A protein surface that mixes exposed aromatic rings and methionines with polar and charged groups poses a double problem: a binder must cover the greasy patches without leaving buried polar groups unpaired. Here that surface belongs to a DUF4760 domain-containing protein from Caerostris, and its partner is a 65-residue helical minibinder. All structures and binding effects are computed rather than measured.

Target sequence: MNNSDVPFSLDLEGSDSEEMNFAFGVVTFVMNQYFPYWFQQDAPGDGISDAISRRVLLICEKNHEKFRWSFQQLFQSSPESFASHAKRMTNMLRDMKYRHKRFLHYCAEISVYSAYMYHAGNMEGAQTAISNIFSYLWYLKSKKENLDFTLRDQWKNLEEYCTYISDEVDL

Starting binder: MIRFEDLSPEQQEQVKKLSPEQLKIFRRILKRVRDLFPDADDDTIFRISSLVSKAFFKLLRRARR

Co-folded model of the target and the binder:
């Protein structure tokens, strides 16, 4: 029996679901890259490995100008506008077959937008990003006929994917 | 949309322990979780909202420097 379903207010530092730990970890990792004073550089994102972190960072760096431009064009710095756009991103991803590259790109993009929202004075952007990533992972977990995704094997497989690509790109 | 009186006694106690500021945040999270999970029942919405809130409060503590 998994205790992750216990109401959370008594155990704010207790363990959560794997999906929530991942969503929190990737968002906080990306935000820390944009705001070093928020977390120290060596403060890890809870729930993600170094391999995944490096791959996400590579995606952020390669797409920096595109994400910045897209944020400026699509959002009016409104939390509601970001929430609506994030939901559309998540729905589009749910309509597609799962791919590691597509998922990591989505995680990087939505997390970068949450960092831009924070820069504009709105911490609620991080809540939006965490909620959307979690809702996608919850959707994947609920689909028992998705042969490309088994919860446990998928996390290990994702880490191996990130490790391989990161090594090739740097050399 | 989820009323306090409809919560279990255990859930009511969890909500009572939230500060007024935390409660405002939790209510906003409930609303957004309902929007993201439109087919989920109220118990599922509360449980997901509790998980999101826990993660977000952890984030706020780390950011309040």
């Amino acid at each position: 029996m998994n205790n992750s379903d216990v109401p959370f207010s008594l155990d704010l530092e207790g363990s959560d679901s794997e999906e929530m730990n991942f969503a929190f970890g990737v968002v906080t990792f990306v935000m820390n890259q944009y705001f070093p004073y928020w977390f120290q550089q060596d403060a890890p994102g809870d729930g993600i490995s170094d391999a995944i972190s490096r791959r996400v960072l590579l995606i952020c760096e390669k797409n920096h100008e595109k994400f910045r431009w897209s944020f400026q064009q699509l959002f009016q710095s409104s939390p509601e506008s970001f929430a609506s756009h994030a939901k559309r991103m998540t729905n589009m991803l749910r309509d597609m077959k799962y791919r590691h590259k597509r998922f990591l790109h989505y995680c990087a993009e939505i997390s970068v937008y949450s960092a831009y929202m924070y820069h504009a004075g709105n911490m609620e952007g991080a809540q939006t990003a965490i909620s959307n990533i979690f809702s996608y992972l919850w959707y994947l977990k609920s689909k028992k006929e998705n042969l490309d995704f088994t919860l446990r094997d998928q996390w290990k497989n994702l880490e191996e994917y990130c490790t391989y690509i990161s090594d090739e790109v740097d050399l | 949309m989820i009323r306090f009186e409809d919560l279990s006694p255990e859930q009511q106690e969890q909500v009572k322990k939230l500060s007024p500021e935390q409660l405002k945040i939790f209510r906003r999270i409930l609303k957004r979780v309902r929007d993201l999970f439109p087919d989920a029942d109220d118990d599922t919405i509360f449980r997901i909202s509790s998980l999101v809130s826990k993660a977000f409060f952890k984030l706020l503590r780390r950011a309040r420097r």

Each variant changes the incumbent, the best binder design so far.

## Variant 1

Q: Do T44Y, S50F and V52I make this a weaker binder?

A: Yes, it is predicted to be weaker. Neither the starting design nor this helix 3 variant can be placed reliably on the target, so contacts offer no explanation.

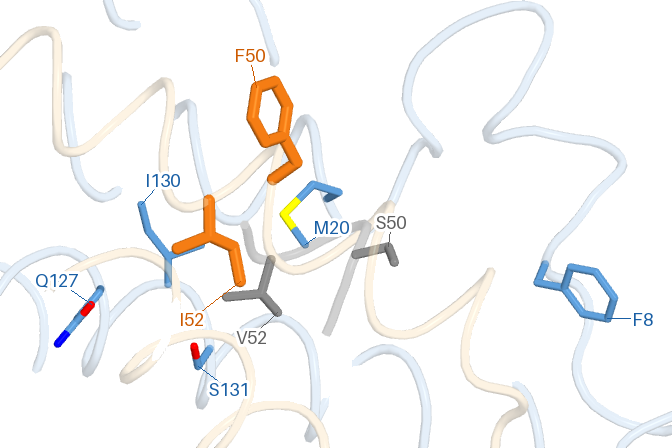
V52I and S50F with target F8, M20, Q127, I130 and S131; old side chains are gray, new ones orange and target residues blue. Here and below, any dashes link polar atoms that lie close in one sampled model; the discussion ignores those that don't recur across predictions.

## Variant 2

Q: Could S50A weaken the interaction?

A: Unlikely; it is predicted to strengthen it and is carried forward. The binder now docks in a defined way, with its A50 against target L10 and L12. Removing a hydroxyl from helix 3 plausibly suits these leucines, and alanine also favors helices.

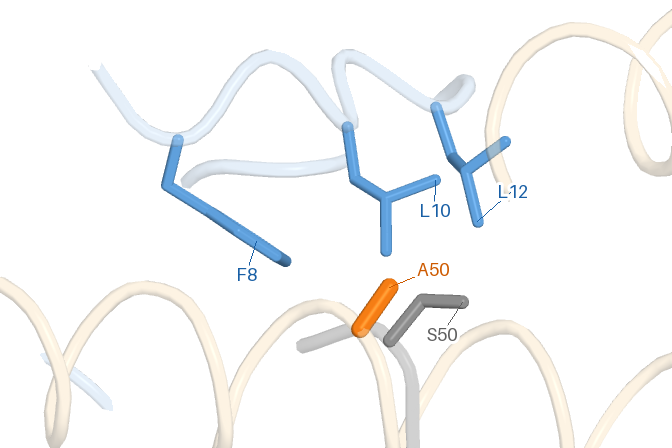
S50A with target F8, L10 and L12.

## Variant 3

Q: Does F37W qualify if only improvements count?

A: It doesn't; predicted binding falls sharply. The binder's loop residue F37 nestles against target F134, S135 and W138, whereas tryptophan leaves the docking uncertain. The larger ring may not fit.

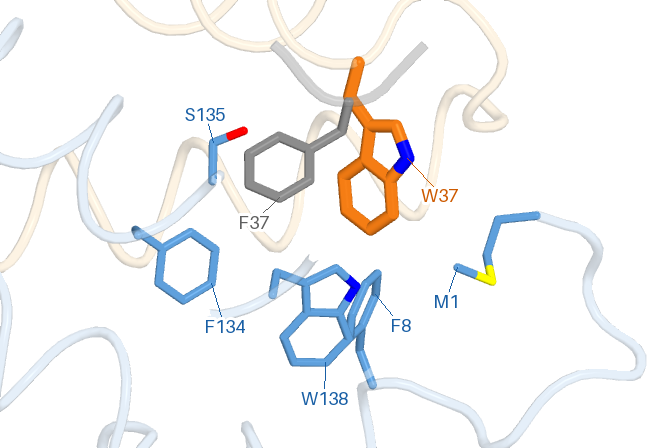
F37W with target F134, S135 and W138.

## Variant 4

Q: Which way does R32E move binding?

A: Steeply upward in the prediction, giving a new incumbent. On binder helix 2, R32 forms a salt bridge with target E124 and hydrogen bonds with target Q127 and T128. Glutamate gives up the bridge, keeps those bonds and adds target S131. The shorter acceptor seems to suit this polar patch, even though binder F56 and L59 lose some packing.

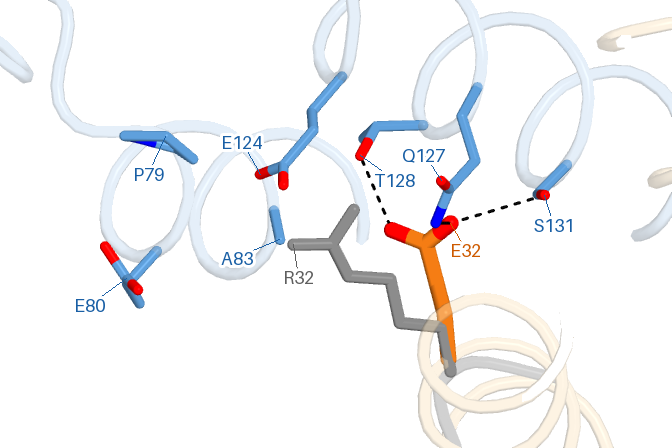
R32E with target E124, Q127, T128 and S131.

## Variant 5

Q: Is the binder weaker with E32R, F37I and R65N?

A: Yes, far weaker as modelled, with no dependable placement. The changes remove the binder's hydrogen-bonding E32, its F37 ring and its terminal R65, which only grazes target Q40. An earlier incumbent docks with R32, so that reversal is probably not the whole cause.

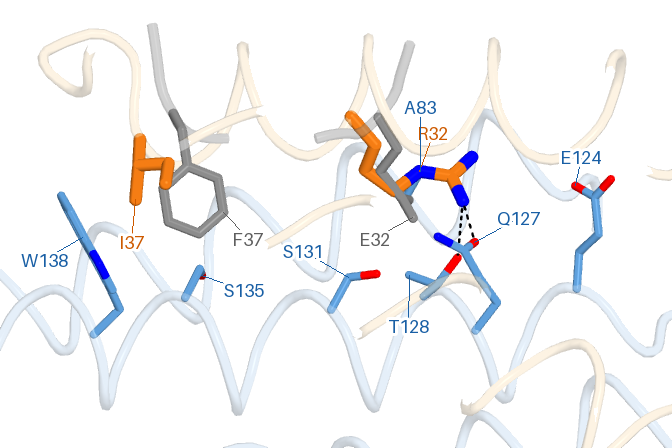
E32R and F37I with target Q127, T128, S131, S135 and W138.

## Variant 6

Q: Could R28Q, D35N and R61Q weaken the interaction?

A: Yes, a large loss is predicted. Binder R28 and D35 surrender salt bridges to target E124 and K87 respectively, although N35 still hydrogen-bonds to the lysine. Binder E32 also loses target S131, while position 61 makes little contact either way. Lost charge pairing may contribute, but no change is isolated.

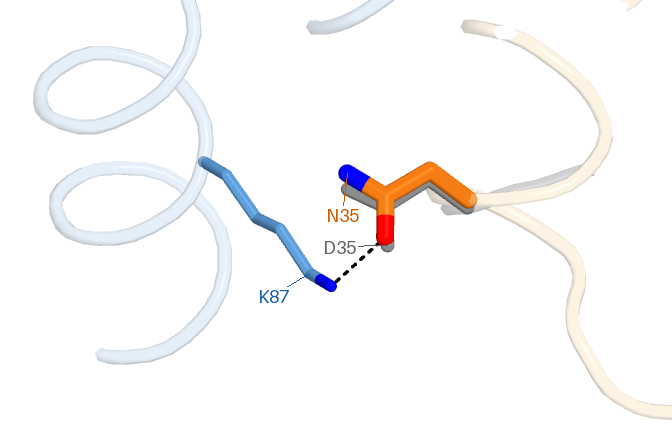
D35N with target K87.

## Variant 7

Q: Do Q14F, R28S and A40E qualify as an improvement?

A: They do; predicted binding rises, and all are kept. As the binder repositions, residue 14 on helix 1 leaves target L10, D11 and L12 for the ring of target F8. Binder residue 28 trades its salt bridge for a hydrogen bond to target Q127, and the previously idle loop position 40 packs against and hydrogen-bonds to target W138. The credit is collective.

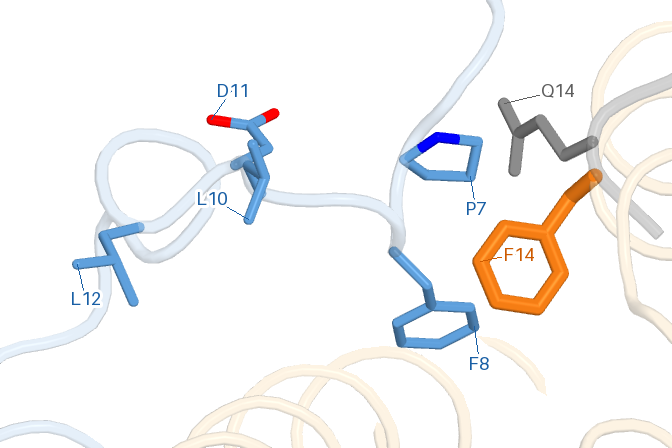
Q14F with target P7, F8, L10, D11 and L12.

## Variant 8

Q: In which direction does L60D take binding?

A: Downward: modelled binding deteriorates. L60 on binder helix 3 rests against target M123, but aspartate finds no lasting partner. The binder shifts, and its L59 and R62 lose packing. A carboxylate probably suits this greasy patch poorly.

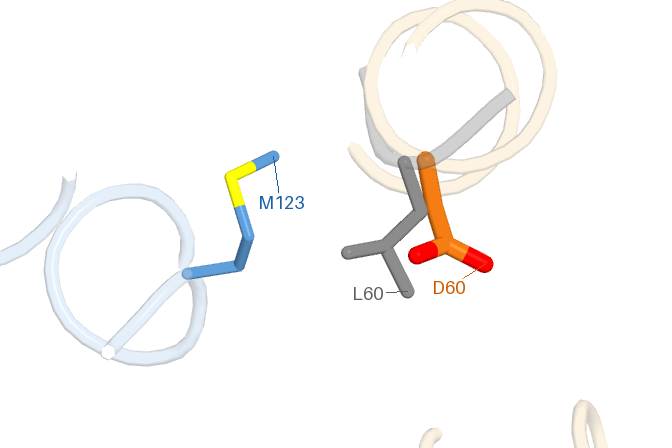
L60D with target M123.

## Variant 9

Q: Does I29Y make a weaker binder?

A: Yes, much weaker by prediction. I29 on binder helix 2 lies against target Q127; with tyrosine, no convincing complex emerges. Crowding by the long ring is a possible cause.

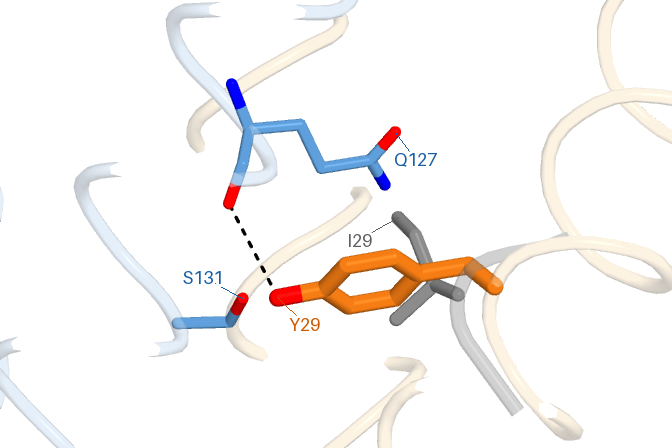
I29Y with target Q127 and S131.

## Variant 10

Q: Might F56A weaken the interaction?

A: Unlikely; predicted binding is similar, and the incumbent stays. F56 on binder helix 3 covers target M123, A126 and Q127, whereas alanine only brushes the last. The binder resettles, losing some other contacts but bringing its R47 and L51 onto target L10, which may compensate.

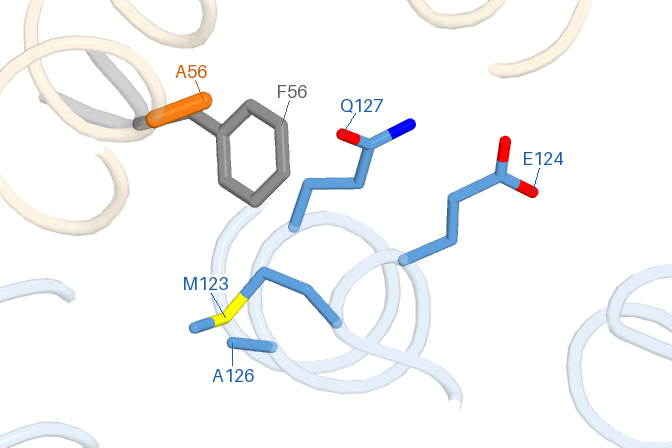
F56A with target M123, E124, A126 and Q127.

## Variant 11

Q: Does I29E count as an improvement?

A: It doesn't; computed binding drops steeply. Binder I29's packing against target Q127 gives way to an uncertain arrangement. Taken with the tyrosine result, this suggests a need for a compact hydrophobic side chain.

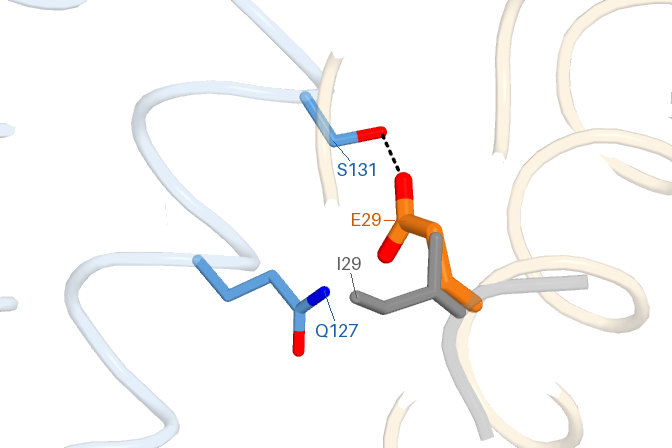
I29E with target Q127 and S131.

## Variant 12

Q: Which way does binding go with D35Q, L59R and L60Y?

A: Far downward in the prediction, with no reliable docking. Binder D35 can no longer form its salt bridge with target K87. Arginine replaces binder L59, which sits among target T28, F39, M123 and A126, and tyrosine replaces the adjacent leucine. Charge in that largely nonpolar site may be costly, but the effects cannot be separated.

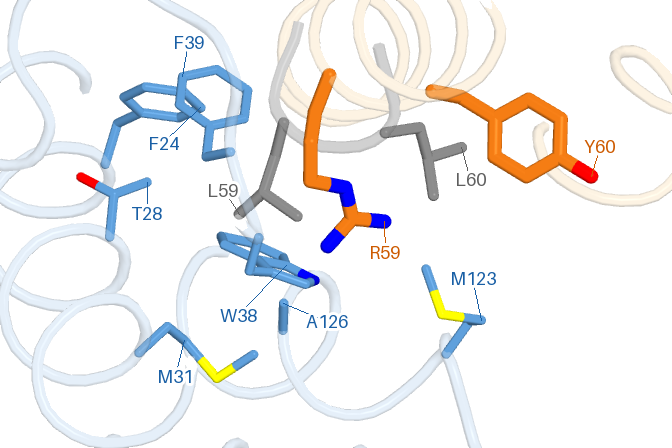
L59R and L60Y with target F24, T28, F39, M123 and A126.

## Variant 13

Q: Is the binder weaker with L18F?

A: Not weaker, just about equivalent as modelled, so the incumbent stays. Neither side chain at this binder loop position holds a target contact. New contacts from binder R62 and R64 to target F39 and W38 bring no evident benefit.

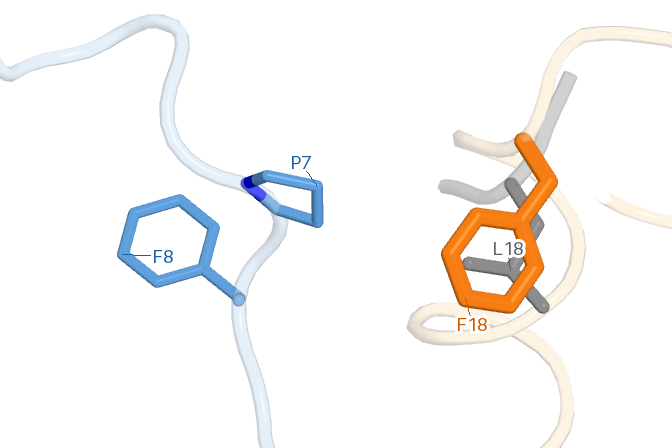
L18F with target P7 and F8.

## Variant 14

Q: Could S28A weaken the interaction?

A: Yes, it is expected to weaken it greatly. S28 on binder helix 2 hydrogen-bonds to target Q127, which alanine scarcely reaches. Since only a hydroxyl is removed, that bond appears important in this arrangement.

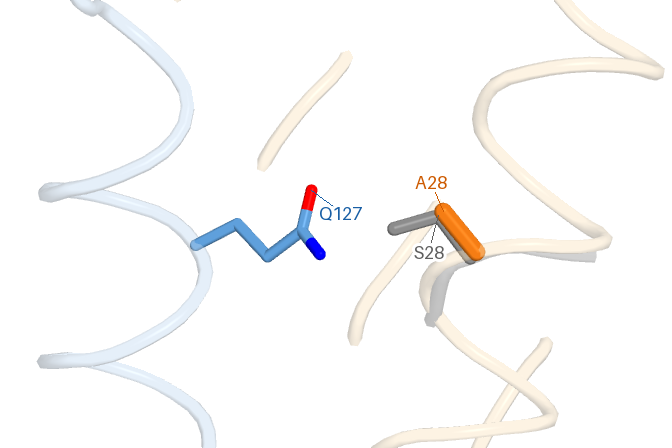
S28A with target Q127.

## Variant 15

Q: With a budget only for improvements, does L18I qualify?

A: It doesn't; predicted binding is flat, and the incumbent stays. Isoleucine skims target L12 where leucine has no regular partner, and binder R47 and R62 gain contacts. As with phenylalanine, the position looks peripheral.

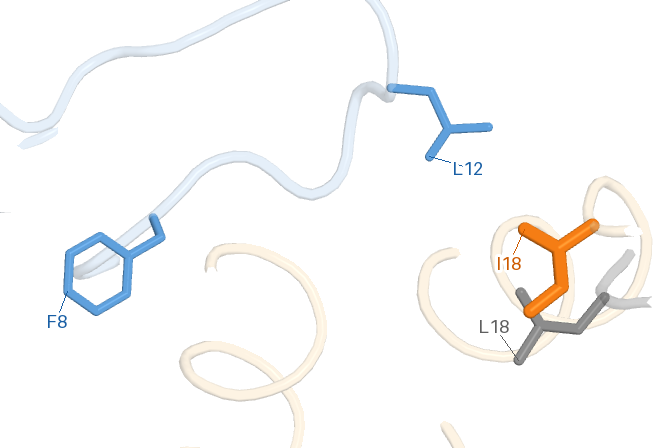
L18I with target F8 and L12.

## Variant 16

Q: What direction does binding take with K54S?

A: Downward, according to the prediction. K54 on binder helix 3 leans on target F8; serine meets target L12 instead, and binder L59 loses target F39. Lysine's long hydrocarbon stem may supply packing that serine cannot.

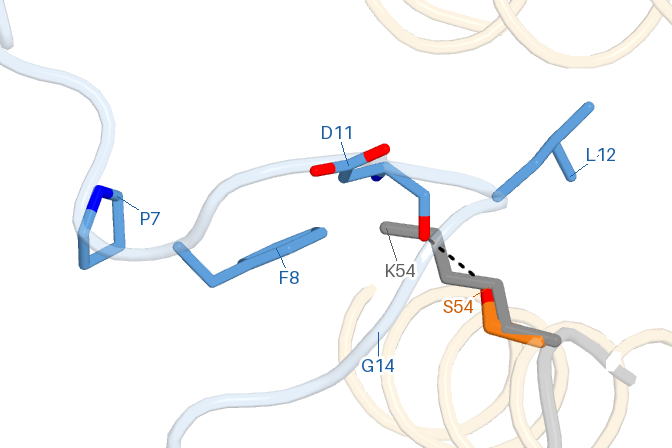
K54S with target P7, F8, D11, L12 and G14.

## Variant 17

Q: Does I48W leave the binder weaker?

A: Yes, far weaker as computed. Both side chains reach from binder helix 3 to target F134 and W138, but with tryptophan, binder E40 and T44 lose their hold on target W138. The extra bulk seems to displace its neighbors.

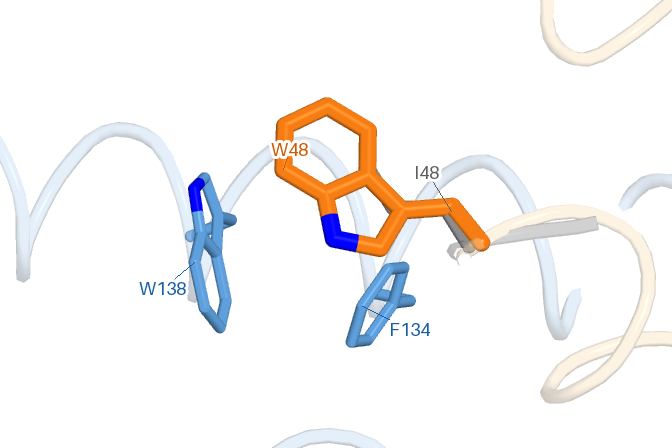
I48W with target F134 and W138.

## Variant 18

Q: Might E40I weaken the interaction?

A: Yes, a large weakening is predicted. The binder loop loses its hydrogen bond and packing with target W138, the binder shifts, and its F37 leaves target F134. Earlier incumbents manage with a noncontacting alanine here, so isoleucine's branched shape may also disturb the loop.

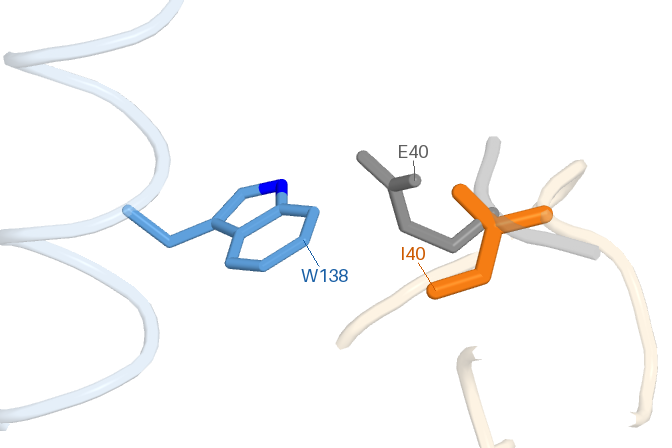
E40I with target W138.

## What this target wants

The best design is variant 7, carrying Q14F, R28S, R32E, A40E and S50A. It is predicted to bind far better than the start, with a well-defined interface.

Final binder: MIRFEDLSPEQQEFVKKLSPEQLKIFRSILKEVRDLFPDEDDDTIFRISALVSKAFFKLLRRARR

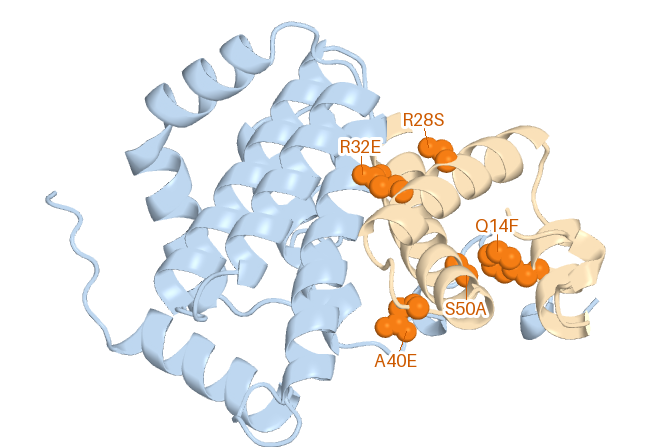
The final complex, with the target pale blue, the binder pale orange and side chains that differ from the start as orange spheres.

Along binder helix 2, the predictions favor hydrogen-bonding S28 and E32 facing the target's Q127 and T128 patch, with compact, hydrophobic I29 alongside. Binder D35 pairs with target K87, though its value is never tested alone.

Around target F134 and W138, they favor a close fit from binder F37 and I48, plus a hydrogen-bond acceptor at E40. Elsewhere they favor nonpolar packing: binder L59 and L60 against target M123, and binder F14 and the K54 stem against target F8. Alanine is preferred to serine at binder position 50, although it makes no steady contact in the final complex.

Binder position 18 tolerates the hydrophobic swaps tried, and position 56 tolerates alanine. The predictions argue against larger rings at binder positions 29, 37 and 48, negative charge at 29 or 60, shortening K54 to serine, and stripping the polar groups from S28 or E40.